Mutational analysis of a minibinder against an Oikopleura dioica HMG box protein

An arginine in a loop marks one edge of the binding site on the target, an HMG box domain-containing protein from Oikopleura dioica. Beside it lies a largely nonpolar helical surface bearing two adjacent phenylalanines, and a basic N-terminal segment completes the site. All structures and binding outcomes described here come from computation, not measurement.

Target sequence: MGRAKKDPNAPKRPQTAFFLFAADNRADAKKCLPEGSRVSEVAKKLGVMWKEVDAKTKEKYQSQAEENKAKYAEEMEAYRNSQAVTANDSE

Starting binder sequence: SFDDMSKEEKALKFAEMKQDHKDLKPLIKEYIKKAGMDDKEADKILKDFDKLIKKFDKLEITKKGLKFAAKLQDEMFEMLMELIGQV

Predicted starting complex, target first:
């Protein structure tokens, strides 16, 4: 997915279900690995944990991600409308 | 804790983080490819990742430098999590 622009007023892309899961579970993933395990191994562990997570937890993150996508769509529509209004106001 | 580290231990930690960035970059590239991103988008992500590495490489080997280095590594890690989530 491409980044739309570097406009600071543009809405930020919504975080995915996996990203939300990873943010919550990074410390636990690190604890499950041998001491001294590297960050690339933590990233791989999070992927495995996501594949094995129970359906209820997975559904929770998927619902949050879907909510975020809906908010992003609304914010993006408002942003596009504000860009059109701003362009028309430049008289 | 960074507070308790000797000067030599801090230097070792910086070297470990540098190797971590080298290990993360091929994963970033792998997931860019898996996500099916066009060349312009892929180039932007790789440039952003390289900017974080440049910021890291300028840091002094101090308590303050290590704290900022950890923040930069968190940003690199989050870039990877974002990419994995788009596959």
């Amino acid at each position: 997915m491409g980044r739309a622009k570097k406009d600071p007023n543009a809405p930020k892309r919504p975080q995915t279900a996996f990203f939300l899961f990873a943010a919550d579970n990074r410390a636990d993933a690190k604890k499950c690995l041998p001491e001294g395990s590297r960050v690339s191994e933590v990233a791989k562990k999070l992927g495995v944990m996501w594949k094995e997570v129970d359906a209820k937890t997975k559904e929770k993150y998927q619902s949050q991600a879907e909510e975020n996508k809906a908010k992003y769509a609304e914010e993006m529509e408002a942003y596009r409308n504000s860009q059109a209004v701003t362009a028309n106001d430049s008289e | 804790s960074f507070d308790d580290m000797s000067k030599e231990e801090k230097a070792l930690k910086f070297a470990e983080m540098k190797q971590d960035h080298k290990d993360l970059k091929p994963l970033i590239k792998e997931y860019i490819k898996k996500a099916g991103m066009d060349d312009k988008e892929a180039d932007k992500i790789l440039k952003d990742f390289d900017k974080l590495i440049k910021k890291f490489d300028k840091l002094e080997i101090t308590k303050k430098g290590l704290k900022f280095a950890a923040k930069l590594q968190d940003e690199m890690f989050e870039m990877l999590m974002e990419l994995i989530g788009q596959v």

The binder has 87 residues. On its first helix, E16 makes a backbone hydrogen bond and D20 a salt bridge to the loop arginine, target R38, while L24 and L27 cover target V39, S40 and K44. On the second helix, E41 meets target M1. On the third, D74 pairs with target R26, and Q73, F77, E78, M81 and I84 lie along the surface that includes target F18, F19, V39 and A43.

Each mutant is made from and compared with the parent sequence, meaning the best design at that point. Residues belong to the binder unless marked as the target's.

(1) Relative to the parent sequence, G36K/K44S makes the predicted interaction with the target stronger. Loop position 36 has no persistent target contact as either glycine or lysine. On helix 2, K44 only grazes target R3, and serine loses even that. Removing a positive charge near an arginine may relieve repulsion, although the effects of the two mutations cannot be separated. Both are carried forward.

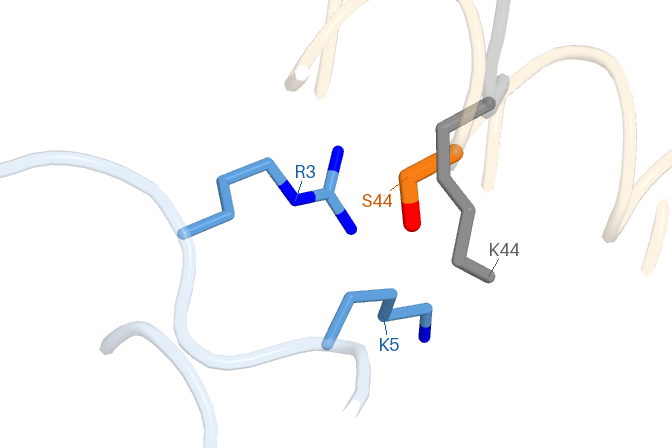
K44S near target R3 and K5, with the old side chain in gray, the new one in orange and target residues in blue. Dashes in these pictures mark polar contacts in a single prediction; the discussion ignores those that don't recur across predictions.

(2) For the Q19M/D20H mutant, predicted affinity falls sharply. Position 19 stays at the margin of target R38. H20 still rests against target V39 but loses the aspartate's salt bridge to target R38, a plausible cause of the decline. The E16 backbone hydrogen bond and a salt bridge from E82 to target R3 also disappear, and new contacts from D23 and L80 do not compensate.

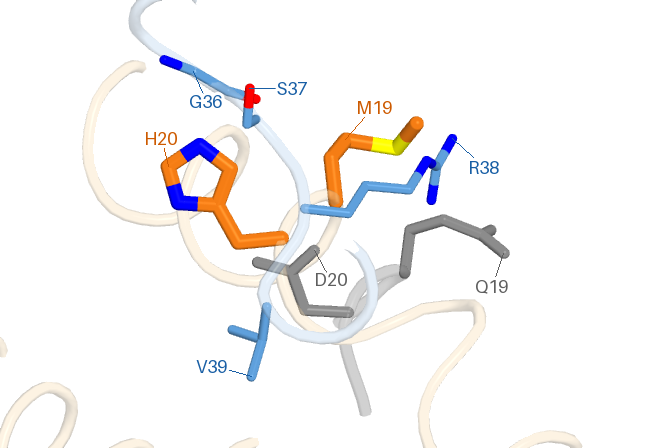
Q19M/D20H beside target R38 and V39.

(3) The computed binding verdict on E41R/G85V is much worsened. In the parent sequence, E41 forms a salt bridge with target R3, and G85, at the end of helix 3, lightly meets target T16 and F18. The mutant cannot be placed reliably on the target. Charge repulsion at 41 and crowding at 85 are both possible explanations.

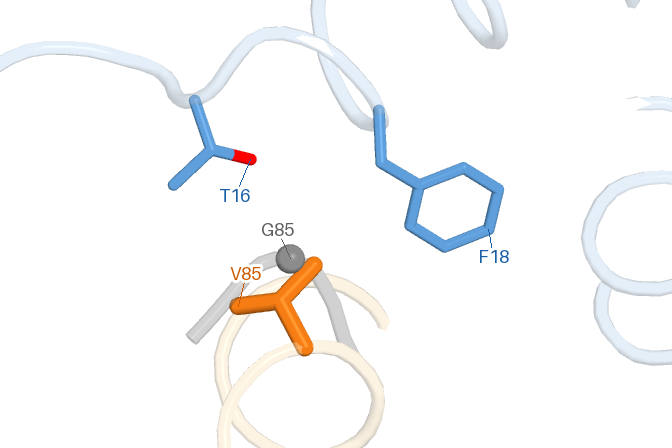
G85V with target T16 and F18.

(4) If E16A/L80V is introduced, the binder is expected to bind far worse. A16 keeps the backbone hydrogen bond to target R38, and V80, like the leucine, only skims target A43, so the local contacts do not explain the result. Elsewhere, Q19 and D23 engage target R38, while Q73 leaves target V39 and E82 loses its salt bridge to target R3.

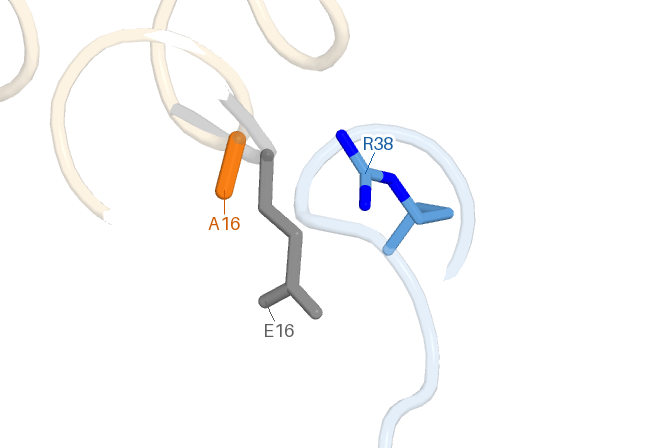
E16A beside target R38.

(5) Relative to the parent sequence, L27F/E41F/I84Y makes the modelled interaction much weaker. Beforehand, L27 lies against target S40 and K44, E41 pairs with target R3, and I84 contacts target F18. No dependable complex emerges for the mutant. The three aromatic rings may be too bulky for these sites, and one also removes a charge that complements the target.

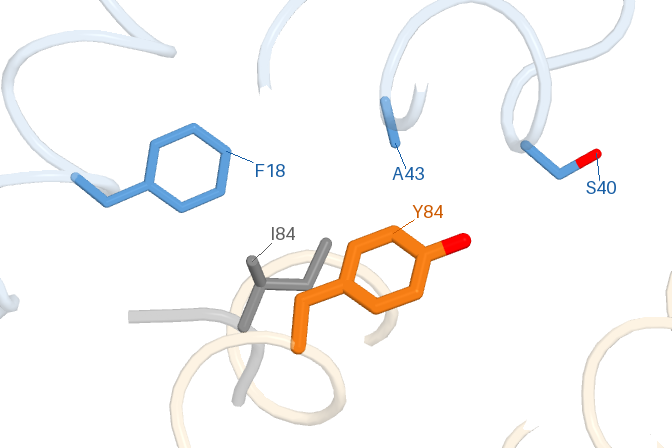
I84Y with target F18, S40 and A43.

(6) For the D48Q/I84V mutant, predicted affinity stays about level. On helix 2, position 48 exchanges contact with target K5 for a glancing approach to target R3. Valine preserves the contact of position 84 with target F18, suggesting that a smaller aliphatic group suffices. The salt bridge from E82 to target R3 is lost without evident net cost. The parent sequence is retained.

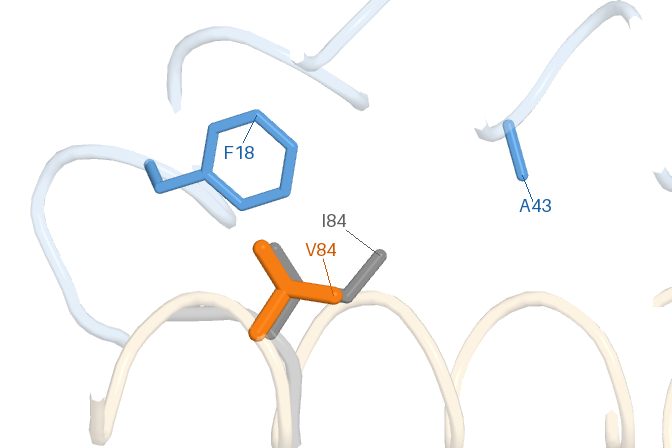
I84V next to target F18 and A43.

(7) Binding is predicted to be greatly worsened by S44K/Q73E/G85A. In the parent sequence, S44 has no lasting target contact, Q73 leans on target V39, and G85 just reaches target T16 and F18. The mutant's placement is uncertain. It restores the starting lysine, puts a charge beside a nonpolar valine and adds a methyl group where space may be tight, any of which could contribute.

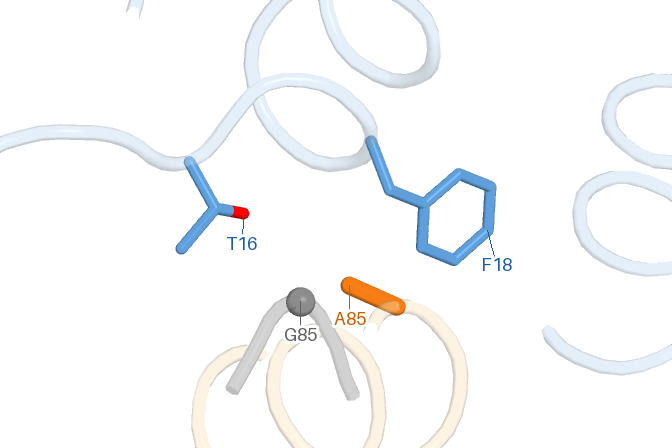
G85A with target T16 and F18.

(8) With D20Q/S44K/D48I, the binder is expected to bind far worse. Q20 retains contact with target V39, but its neutral amide cannot form the salt bridge to target R38. Position 44 remains out of steady contact, and I48 gives up target K5. D23 now pairs with target R38, yet E16, Q73 and E82 lose interactions. All three mutations make the binder more positive, which probably suits this basic site poorly.

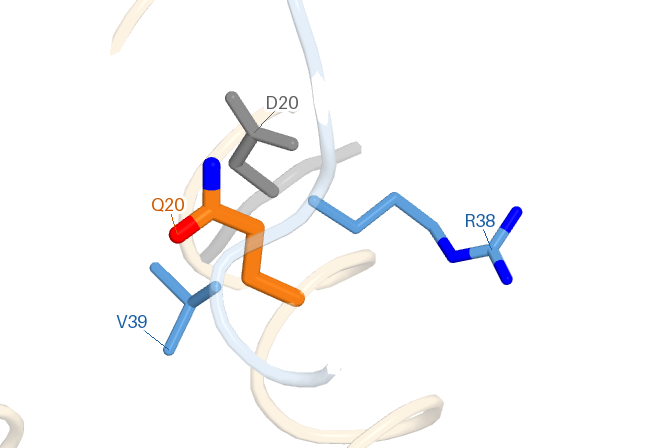
D20Q beside target R38 and V39.

(9) Compared with the parent sequence, E41T/Q73M/F77Y makes the predicted interaction much weaker. F77 normally sits among target R26, V39, V42, A43 and L46, whereas tyrosine keeps only target V39 and A43. T41 and M73 lose their hold on target R3 and V39, respectively. The binder shifts, separating D74 from target R26 and M81 from target A22. A hydroxyl may fit badly in this mostly nonpolar pocket, although its effect is not isolated.

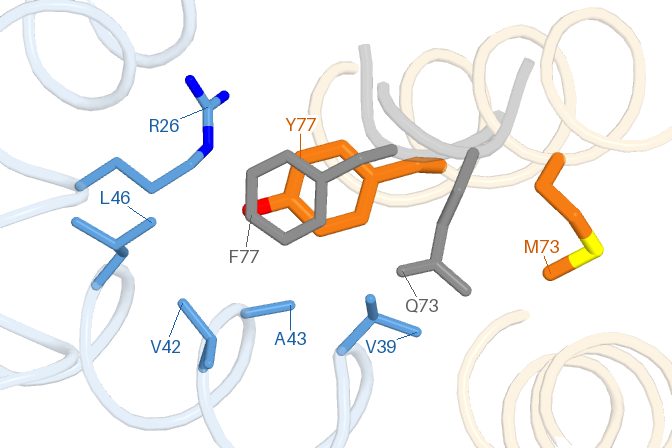
F77Y and Q73M among target R26, V39, V42, A43 and L46.

(10) For the E16Y/G85H mutant, computed affinity drops steeply. The mutations replace the glutamate whose backbone bonds to target R38 and the glycine bordering target T16 and F18. No trustworthy bound arrangement is obtained, so the new contacts are unknown. As with valine and alanine, the result is consistent with limited room at position 85.

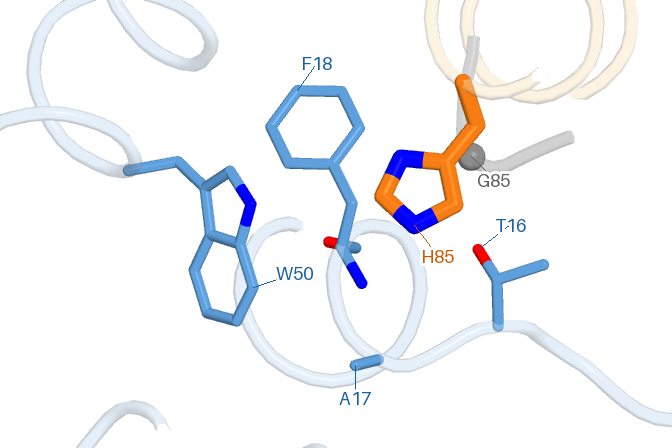
G85H near target T16, A17, F18 and W50.

(11) The predicted verdict on Q19W/L24F is severely worsened binding. On helix 1 of the parent sequence, Q19 is peripheral to target R38, while L24 fits against target V39 and S40. The mutant has no well-defined position on the target. Larger rings might prevent this helix from seating closely.

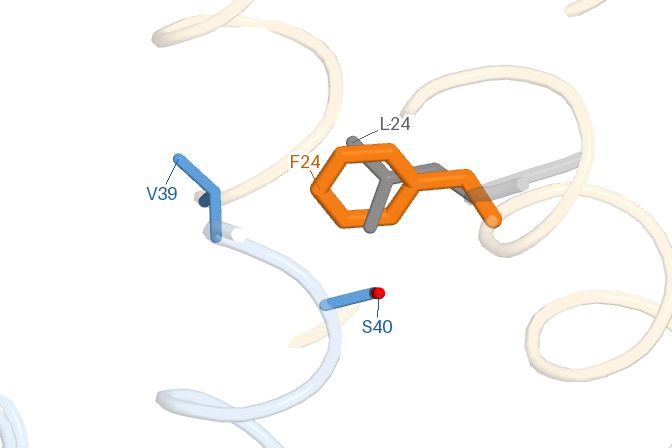
L24F with target V39 and S40.

(12) If L24N/L27F is made, the binder is predicted to bind much worse. N24 trades the leucine's packing against target V39 and S40 for a hydrogen bond to that serine. F27 leaves target S40 and only brushes target K44. E16, D20 and F77 also lose contacts. The new polar bond appears to be a poor substitute for the fit of two leucines.

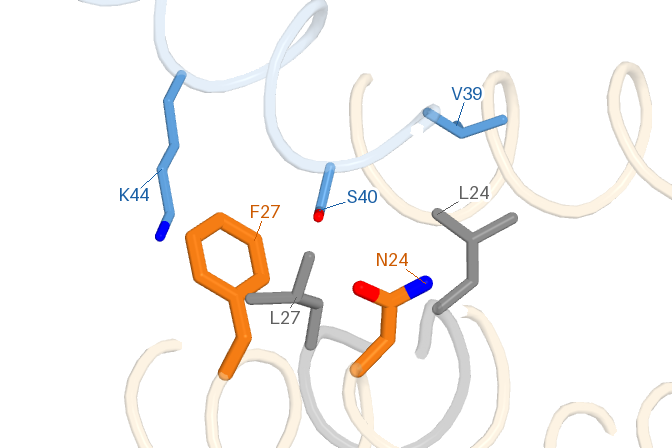
L24N/L27F alongside target V39, S40 and K44.

(13) Relative to the parent sequence, D20S/L27I/F77Y makes the computed interaction far weaker. Serine removes the charge that pairs with target R38, isoleucine changes the branching next to target S40 and K44, and tyrosine adds a hydroxyl to the ring that meets target V42 and L46. The resulting complex is too uncertain to show which change matters most.

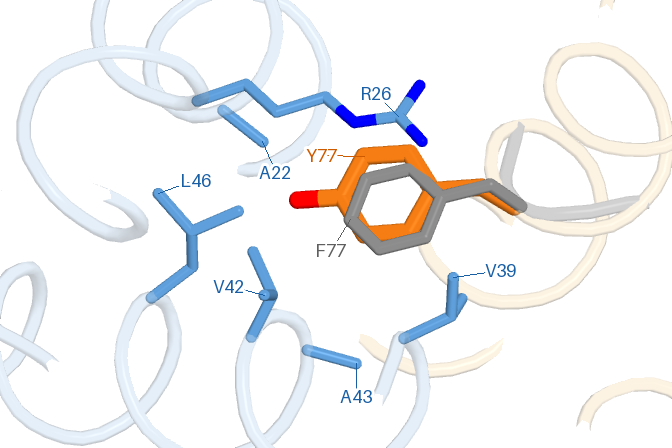
F77Y, superimposed on the pose of the parent sequence, with target R26, V39, V42, A43 and L46.

(14) For the L24H/E82N/I84L mutant, predicted affinity falls a long way. H24 hydrogen-bonds to the side chain and backbone of target S40 but abandons target V39, and its neighbors E16, D20 and L27 lose contacts. N82 loses the salt bridge to target R3 and most of its contact with target F19. L84 keeps target F18 and adds target A43. Again, added hydrogen bonds do not seem to repay disturbed packing along helix 1.

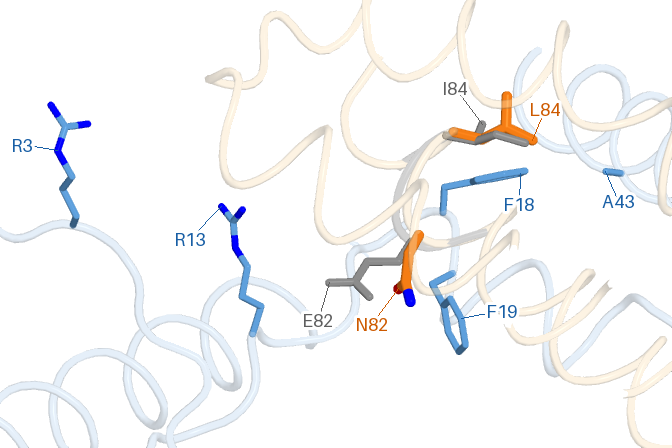
E82N and I84L with target R3, F18, F19 and A43.

(15) The computed binding verdict on I45T/E78N/I84R is improved. T45 gives up the isoleucine's contact with target R3, and N78 rests on target F19 as the glutamate did. R84 maintains contact with target F18, although its charge lies close to that of target K51. These contacts do not readily explain the gain. Possibly a neutral amide is easier to bury against a phenylalanine, while the arginine's long stem stands in for isoleucine. All three mutations enter the parent sequence.

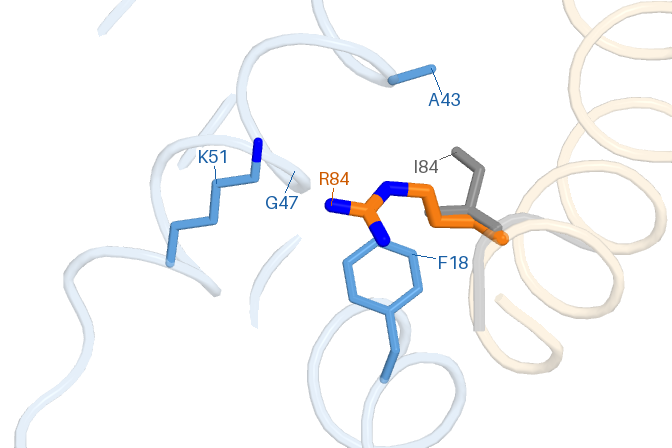
I84R with target F18, A43, G47 and K51.

(16) With K63E/Q73L/E82Q, the binder is expected to bind about as well as the new parent sequence. Position 63 makes no regular target contact in either form, and L73 preserves the contact with target V39. Position 82 moves from resting on target F19 to hydrogen-bonding with the backbone of target P14 and T16, while E16 loses its backbone bond to target R38. Gains and losses may cancel, and the mutations are not kept.

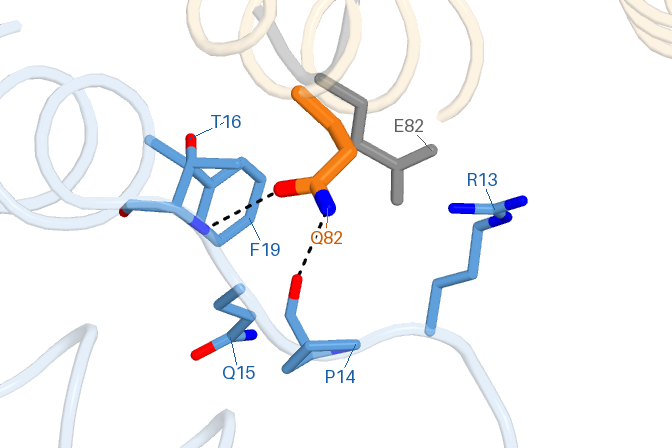
E82Q near target P14, T16 and F19.

(17) Relative to the parent sequence, D20E/L24H/L27E makes the predicted interaction much weaker. The binder adopts a different orientation, in which these residues leave target R38, V39, S40 and K44. E20 instead meets target T16, F18 and F19, H24 grazes target T16, and E27 pairs with target K69 near the like-charged target E66. Replacing both leucines with polar residues probably removes the surface that locates helix 1.

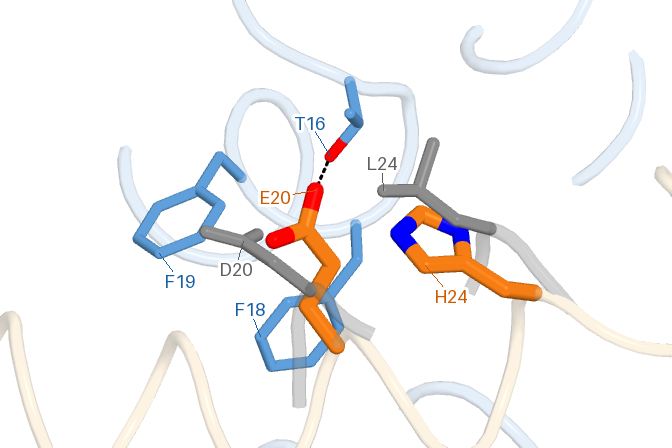
D20E and L24H with target T16, F18 and F19, the old binder being overlaid on the new pose.

(18) For the D48F/D74E/M81L mutant, modelled affinity falls. F48 lies against target R3 at the expense of the salt bridge that D48 makes with target K5 in this parent sequence. E74 preserves the pairing with target R26. L81 keeps target F18, F19 and A22 but, unlike the longer methionine, does not reach target A43. D23 gains a salt bridge to target R38, and E41 loses one to target R13. Lost charge pairs and shorter reach may both contribute, and the parent sequence stands.

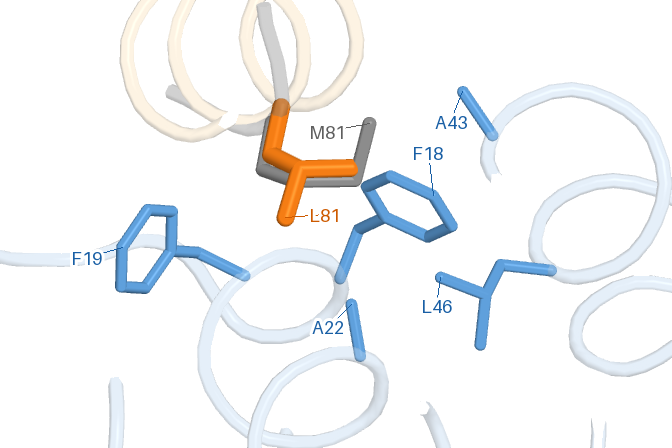
M81L among target F18, F19, A22 and A43.

The best design overall is mutant 15, which carries G36K/K44S/I45T/E78N/I84R. It is predicted to bind better than the starting design, and its interface is modelled with confidence.

Final binder sequence: SFDDMSKEEKALKFAEMKQDHKDLKPLIKEYIKKAKMDDKEADSTLKDFDKLIKKFDKLEITKKGLKFAAKLQDEMFNMLMELRGQV

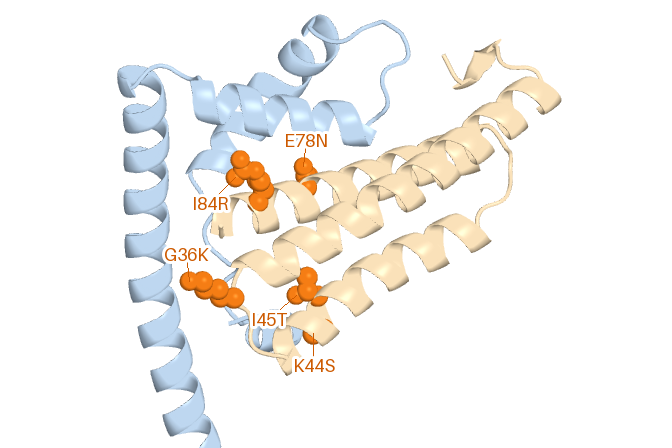
The final complex, with the target in pale blue, the binder in pale orange and side chains that differ from the start as orange spheres.

Because every mutant combines several changes, preferences at single positions remain inferences. The predictions favor a nonpolar center, with phenylalanine at 77 against target V42, A43 and L46, methionine at 81 spanning target F18, F19, A22 and A43, and leucines at 24 and 27 over target V39, S40 and K44. Around it they favor acidic residues matched to the target's basic ones. In the final design, E16 and D20 pair with target R38, D74 with target R26, E41 with target R13, and D48 with target K5.

The margins appear more permissive, accepting glutamine or leucine at 73, asparagine at 78, glutamate or glutamine at 82, and isoleucine, valine or arginine against target F18 at 84. The best-ranked designs also have serine in place of lysine at 44. The predictions argue against removing the acids at 20 and 41, placing polar or aromatic residues at 24 and 27, adding a hydroxyl at 77, or enlarging the glycine at 85.